# A minibinder against a DUF2605 protein

The target is a DUF2605 domain-containing protein from the cyanobacterial order Synechococcales. Its site is a largely helical surface of leucines and aromatic side chains, with a few charged residues among them.

Target sequence: MSDLPSTPDSTPRPGAAGELLDQLLGSLLLDFDFWFDRGLLLLQHCPESVLATEDQEALSERLDTARKELIAARTLRSAAPVSMALDMQAMAPWHRLVLSVWNLSAELRQAGVVLPELPPAPKP

The starting design, an 86-residue minibinder: VKKKSKFQKFIKKLSKLKKQLKKFFKKLDDDDDDDEAVKKILKLAKKVEKEISEELEDDDELFFEGKYDLRYFLFMALSKYFKKKK

Predicted structure:
């Protein structure tokens, strides 16, 4: 007896593209939450030699602001039936901020700073 | 530094896969074939995700970065594609 012999075929549905976009949006909102939190944590371990104090404060303010924007976006998404509640243009600044977090992580690793571990990847 | 070499290989592979997705979007010039486009995109995205998982099993940060980058790319590309149709 097999528990998962095959995935059933998707039934045709109106708005399959809309459903995919909504699923991606939901996943991206979680991604932004993860990376913005990671950025704030990394700043707690960041020496001035890697990023000057004033630049750390500026990045922290951008991350805090973005987290508040993200909370508002999640609330609006749950209240609105239309994915138009979130615009692609709103995500571009968040994406650039994620890239800044990745750059900070790389610079900290290059400097030999021991970083908090990421959560383990989900295993099936 | 060996870590940089693995990262550079990963970035190149990810860039190639994103080019394949762009080509698929350009080939999906059908007025009524949204369901077929979604199926092809999901199939390619699943292949890309599997290759990322196999390449990066030991580097959790690169794994999360790759998955995010793919999701962001797909969202932006799909949004442009369907905005163009409407």
């Amino acid at each position: 007896m097999s528990d998962l012999p095959s995935t059933p075929d998707s039934t045709p549905r109106p708005g399959a593209a809309g459903e995919l976009l909504d699923q991606l949006l939901g996943s991206l909102l979680l991604d932004f939450d993860f990376w913005f939190d990671r950025g704030l944590l990394l700043l707690q371990h960041c020496p001035e030699s890697v990023l000057a104090t004033e630049d750390q404060e500026a990045l922290s303010e951008r991350l805090d602001t973005a987290r508040k924007e993200l909370i508002a976006a999640r609330t609006l998404r749950s209240a609105a039936p239309v994915s138009m509640a979130l615009d692609m243009q709103a995500m571009a600044p968040w994406h650039r901020l994620v890239l800044s977090v990745w750059n900070l992580s790389a610079e900290l690793r290059q400097a030999g700073v021991v970083l908090p571990e990421l959560p383990p990847a989900p295993k099936p | 530094v060996k870590k940089k070499s693995k990262f550079q290989k990963f970035i190149k592979k990810l860039s190639k896969l994103k080019k394949q997705l762009k080509k698929f979007f350009k080939k999906l010039d059908d007025d009524d074939d949204d369901d077929e486009a979604v199926k092809k995109i999901l199939k390619l995205a699943k292949k890309v995700e599997k290759e990322i998982s196999e390449e990066l099993e030991d580097d959790d940060e690169l794994f999360f970065e790759g998955k995010y980058d793919l999701r962001y790319f797909l969202f932006m590309a799909l949004s442009k594609y369907f905005k163009k149709k409407k």

All structures and changes in binding here come from a model's predictions, and none is measured. Every swap is made in the binder, and every variant is compared with the baseline, the best design so far.

## The two ends of the third helix

Which way does binding move with M76Y and K80I? It is predicted to stay put. Tyrosine takes over methionine's contact with the target's M88, while I80 loses the lysine's contact with that residue. The binder's F75 now reaches M88 too.

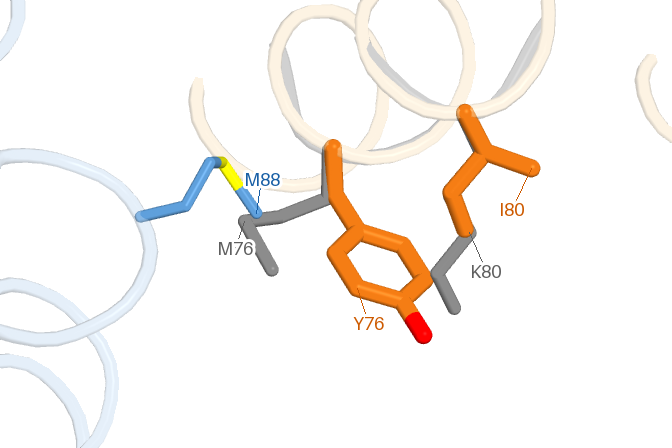
M76Y and K80I by the target's M88, with old side chains gray, new ones orange and target residues blue. Dashes in these pictures mark polar contacts in a single prediction; the text counts only contacts that most of the models share.

Is the variant with D60F and E61I a better binder? No, it is predicted to be poorer. Position 60 only grazes the target either way. E61, however, hydrogen-bonds to the target's S105 and forms a salt bridge with R109. Isoleucine can do neither, which is the likely cost.

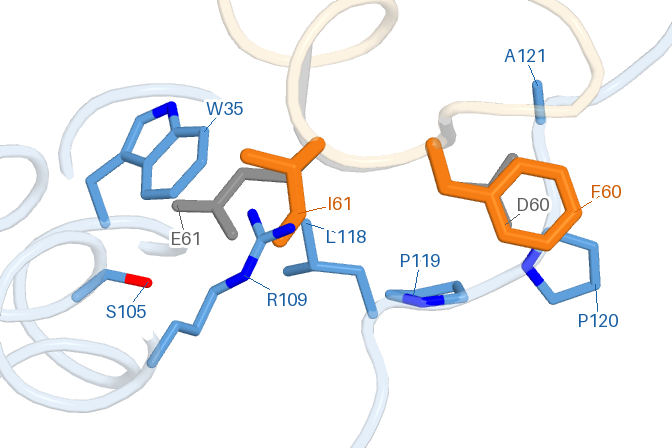
E61I and D60F near target residues S105, R109 and L118.

How do F63Y and E65Q rate: better, worse or equivalent? Better, by prediction, and both enter the baseline. Y63 loses phenylalanine's contact with the target's A121, while Q65 lies against the target's W35 and W102 as glutamate did. A neutral amide may sit more comfortably between tryptophans than a charge, but the swaps are not tested separately.

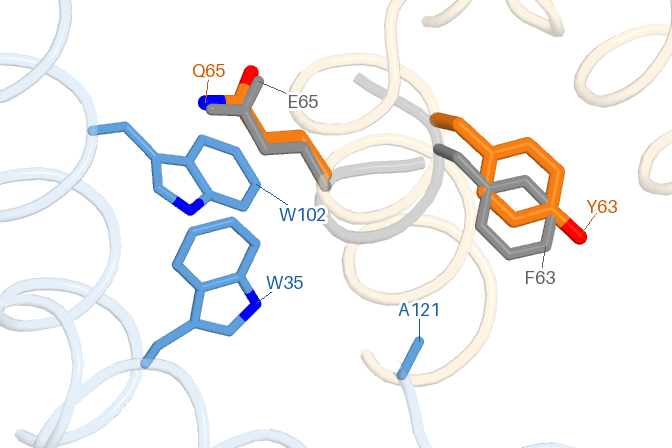
E65Q and F63Y with the target's W35, W102 and A121.

In what direction do S79M and K80L take binding? In neither, the model predicts. Both positions still touch the target's M88, and the longer M79 also reaches L21, without evident benefit.

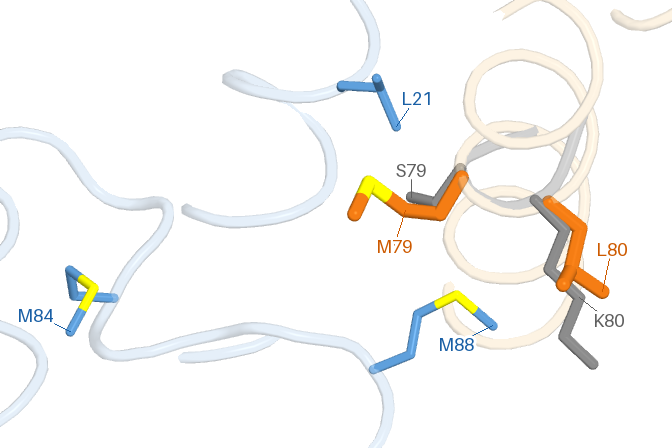
S79M and K80L beside target residues L21, M84 and M88.

Do D60W and K80V make a stronger binder? No, the predictions are on par. D60 only brushes the target's L118 and K80 touches M88, while neither replacement finds a lasting contact. Both positions seem peripheral.

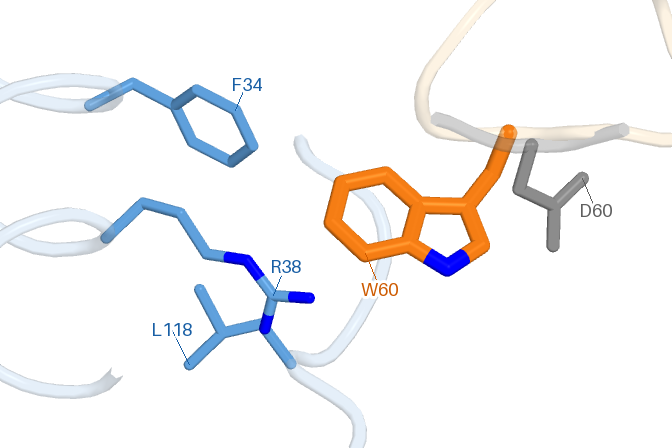
D60W near the target's F34, R38 and L118.

## The central face and its borders

Are Y68S and F75Y a gain, a loss or a draw? A predicted draw. Y75 keeps phenylalanine's hydrophobic partners. S68 gives up much of tyrosine's packing and its hydrogen bond to the target's H95, but bonds to W35 instead. A new salt bridge from the binder's D59 to the target's R109 may help compensate.

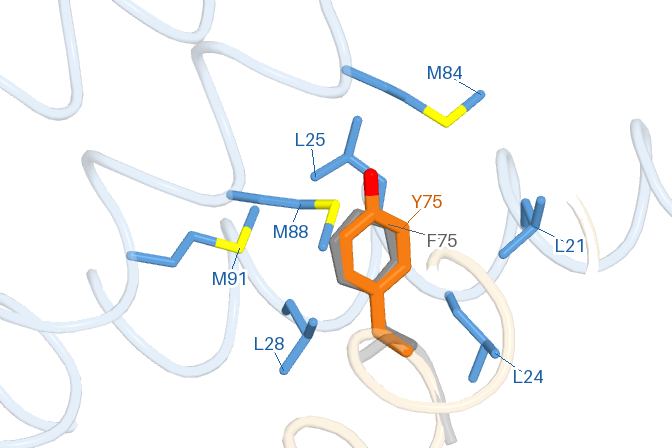
F75Y among target residues L21, L24, L25, L28 and M91.

Where do R71V and L78N send binding? Downward, in the prediction. Valine cannot keep arginine's salt bridge to the target's D31, and polar N78 retains the target's L21 but loses L20. The binder also docks differently, so neither local change can be singled out.

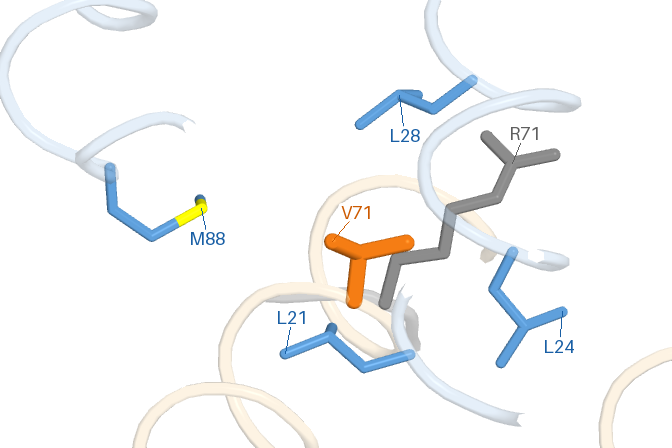
R71V near the target's L21, L24 and L28, with the old binder laid onto the new pose.

Does the pair D69N and L74R improve on the baseline? No, it is expected to bind less well. N69 settles against the target's W102, which aspartate hardly reached. R74 still meets the target's L24, but placing a charge where leucine met leucine plausibly hurts.

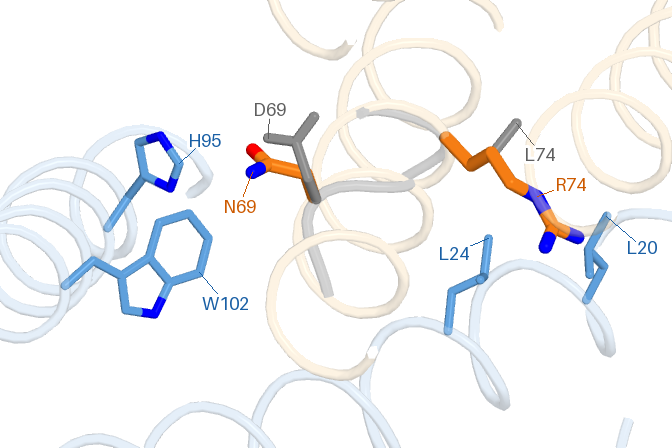
D69N and L74R with target residues L20, L24, H95 and W102.

What is the verdict on F64M and Y72F? Predicted binding is equivalent. Methionine covers the same target residues as phenylalanine: F34, W35, L118 and A121. F72 extends beyond tyrosine's contact with the target's H95 to L28, F32 and M91, yet the pair brings no advantage.

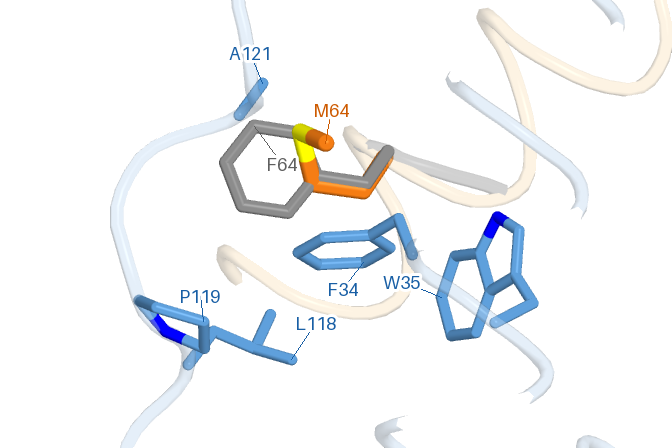
F64M against the target's F34, W35, L118 and A121.

Do D60A and R71Q push binding up or down? The model leaves it level. A60 stays at the fringe, and Q71 trades the target's L28 and the D31 salt bridge for contact with L24. That bridge therefore looks dispensable, and its loss is unlikely to explain by itself the decline with R71V and L78N.

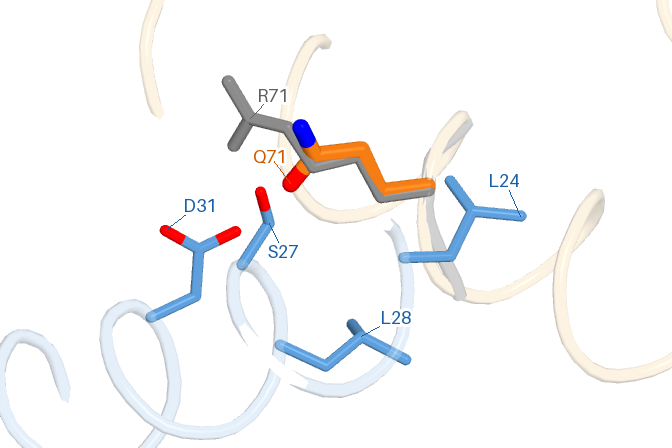
R71Q by target residues L24, S27, L28 and D31.

Would K3F, F64L and Y72L give a better binder? No, a comparable one is predicted. F3 reaches the target's A106 and R109, where lysine had no stable contact. L64 keeps phenylalanine's partners, and L72 adds the target's L28 to H95. Again, more contact need not mean a better design.

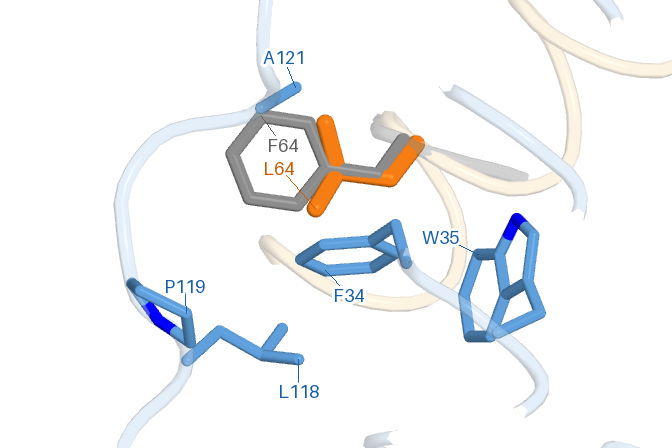
F64L with the target's F34, W35, L118 and A121.

How should we judge Q65L with Y68R? As a worse binder, by prediction. L65 leaves the target's W35 for L99 while keeping W102. R68 touches only the target's D31, abandoning tyrosine's broad packing and its hydrogen bond to H95. Since serine was tolerated at 68, losing the ring is probably not the whole explanation.

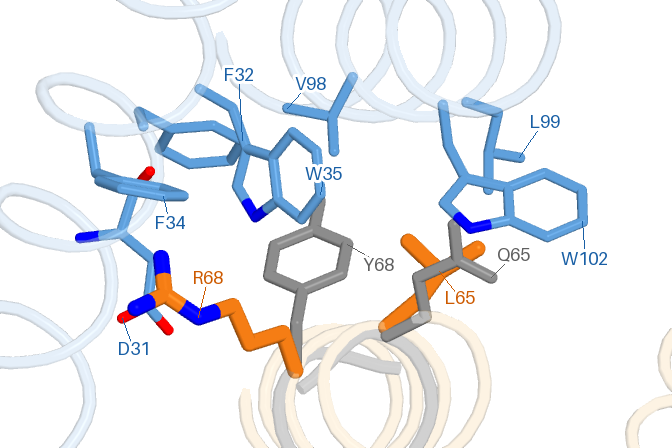
Y68R and Q65L near target residues D31, W35, L99 and W102.

## The second helix and the hydrophobic patches

Which way do D34E and D69L shift binding? Upward, the model predicts, and both join the baseline. In the binder's second helix, D34 has no lasting contact, whereas the longer glutamate touches the target's G15 and A17 and hydrogen-bonds to the backbone of A16 and A17. L69 lays a hydrophobic side chain on the target's W102. Either swap, or both, could be responsible.

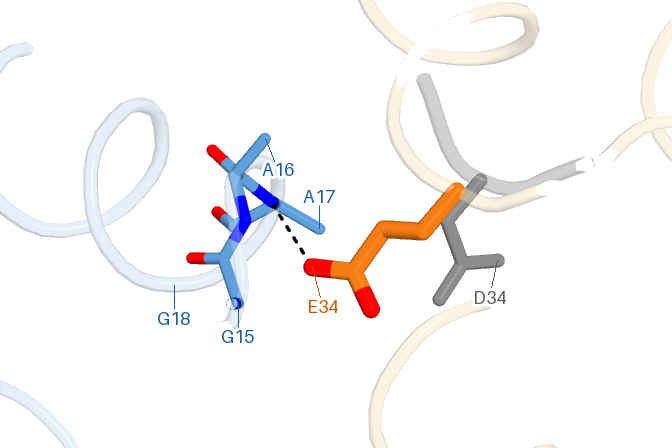
D34E beside the target's G15, A16, A17 and G18.

Is the binder stronger with Y72K and F75A? No, it is predicted to be about as strong. K72 keeps the target's H95 but loses L28. A75 surrenders the target's L21, L24, L25, L28 and M91, touching only M88. The contacts do not explain why so large a loss costs so little.

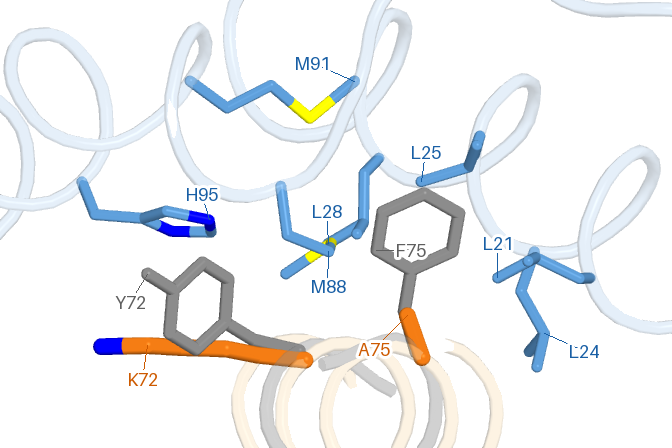
F75A and Y72K with target residues L21, L24, L25, L28, M91 and H95.

Better, worse or equivalent with F64M and Y68K? Equivalent, as computed. M64 now touches only the target's F34. K68 loses the target's L28 and H95 but still lies along D31, F32, V98 and W102, so its long chain may partly stand in for the ring.

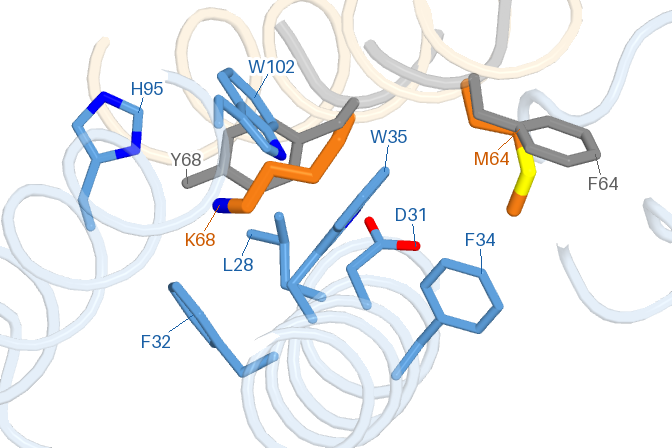
Y68K and F64M near the target's D31, F32, F34 and W102.

Where does binding go with Q65W, Y72F and F75I? Steeply downward, in the prediction. W65 adds the target's V98, F72 keeps tyrosine's partners, and I75 loses the target's M91. Meanwhile the binder's Y68 and L69 both come off the target's W102. With F72 and even A75 tolerated earlier, crowding by W65 is a reasonable suspect, though the branched I75 may contribute.

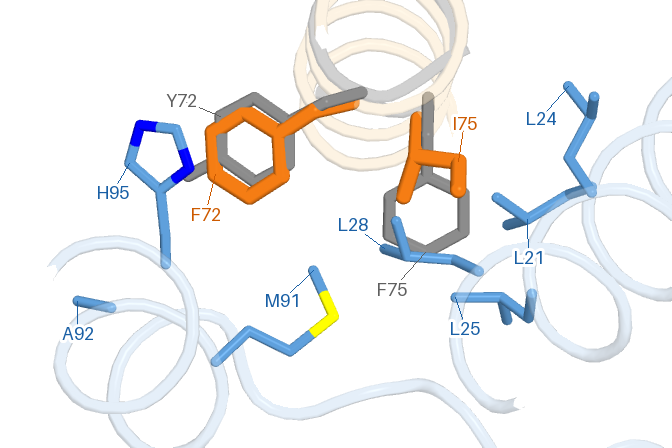
F75I and Y72F among target residues L21, L24, L25, L28, M91 and H95.

Do D60S, F64L and L78T make a better binder? Yes, the prediction improves, and all three are kept. S60 skims the target's L118 as aspartate did, and L64 preserves phenylalanine's contacts. The smaller T78 holds the target's L21 but releases L20, which the binder's I41 now touches. This repacking may help, but no swap can be credited alone.

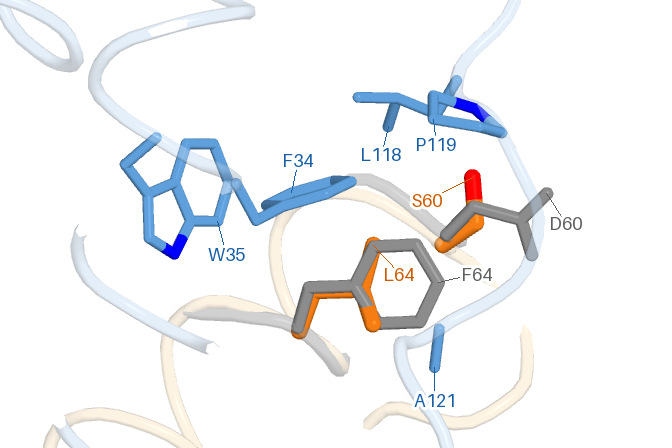
F64L and D60S by the target's F34, W35, L118 and A121.

## What the target asks of a binder

The best design carries D34E, D60S, F63Y, F64L, E65Q, D69L and L78T. Its interface is modelled with confidence, and its predicted binding is far better than that of the starting design.

Final sequence: VKKKSKFQKFIKKLSKLKKQLKKFFKKLDDDDDEDEAVKKILKLAKKVEKEISEELEDDSELYLQGKYLLRYFLFMATSKYFKKKK

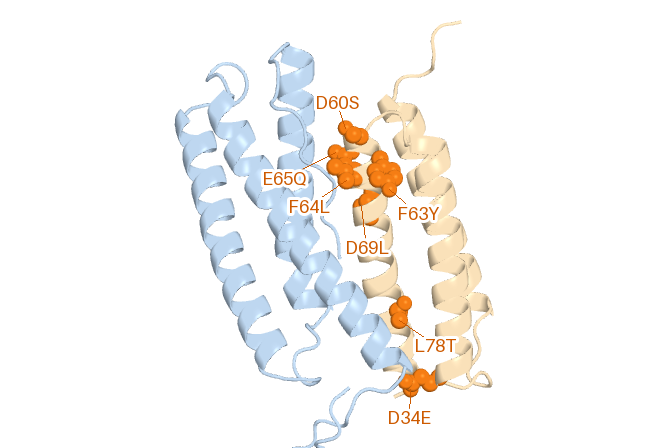
The final complex, with the target pale blue, the binder pale orange and side chains that differ from the start as orange spheres.

The predictions favor a hydrophobic face with polar anchors at either end. At one end, the binder's E34 reaches the target's backbone at A16 and A17. At the other, its E61 engages the target's S105 and R109. Between them, the binder's V38, I41, L42, L74, F75 and T78 cover the target's leucine-rich helix, while L64, Q65, Y68 and L69 meet its aromatic patch.

Position 64 accepts leucine, methionine or phenylalanine. Position 65 appears to prefer a modest neutral amide, and leucine suits 69. The rings at 68 and 75 make broad contacts, yet each can be replaced in some combinations, as can the arginine at 71. Extra hydrophobic bulk at 3, 60, 79 or 80 shows no predicted benefit.

Since swaps always come in groups, the cautions are inferences. The predictions argue against stripping the carboxylate from 61, putting a charge at 74, placing leucine or tryptophan at 65, and pairing valine at 71 with asparagine at 78.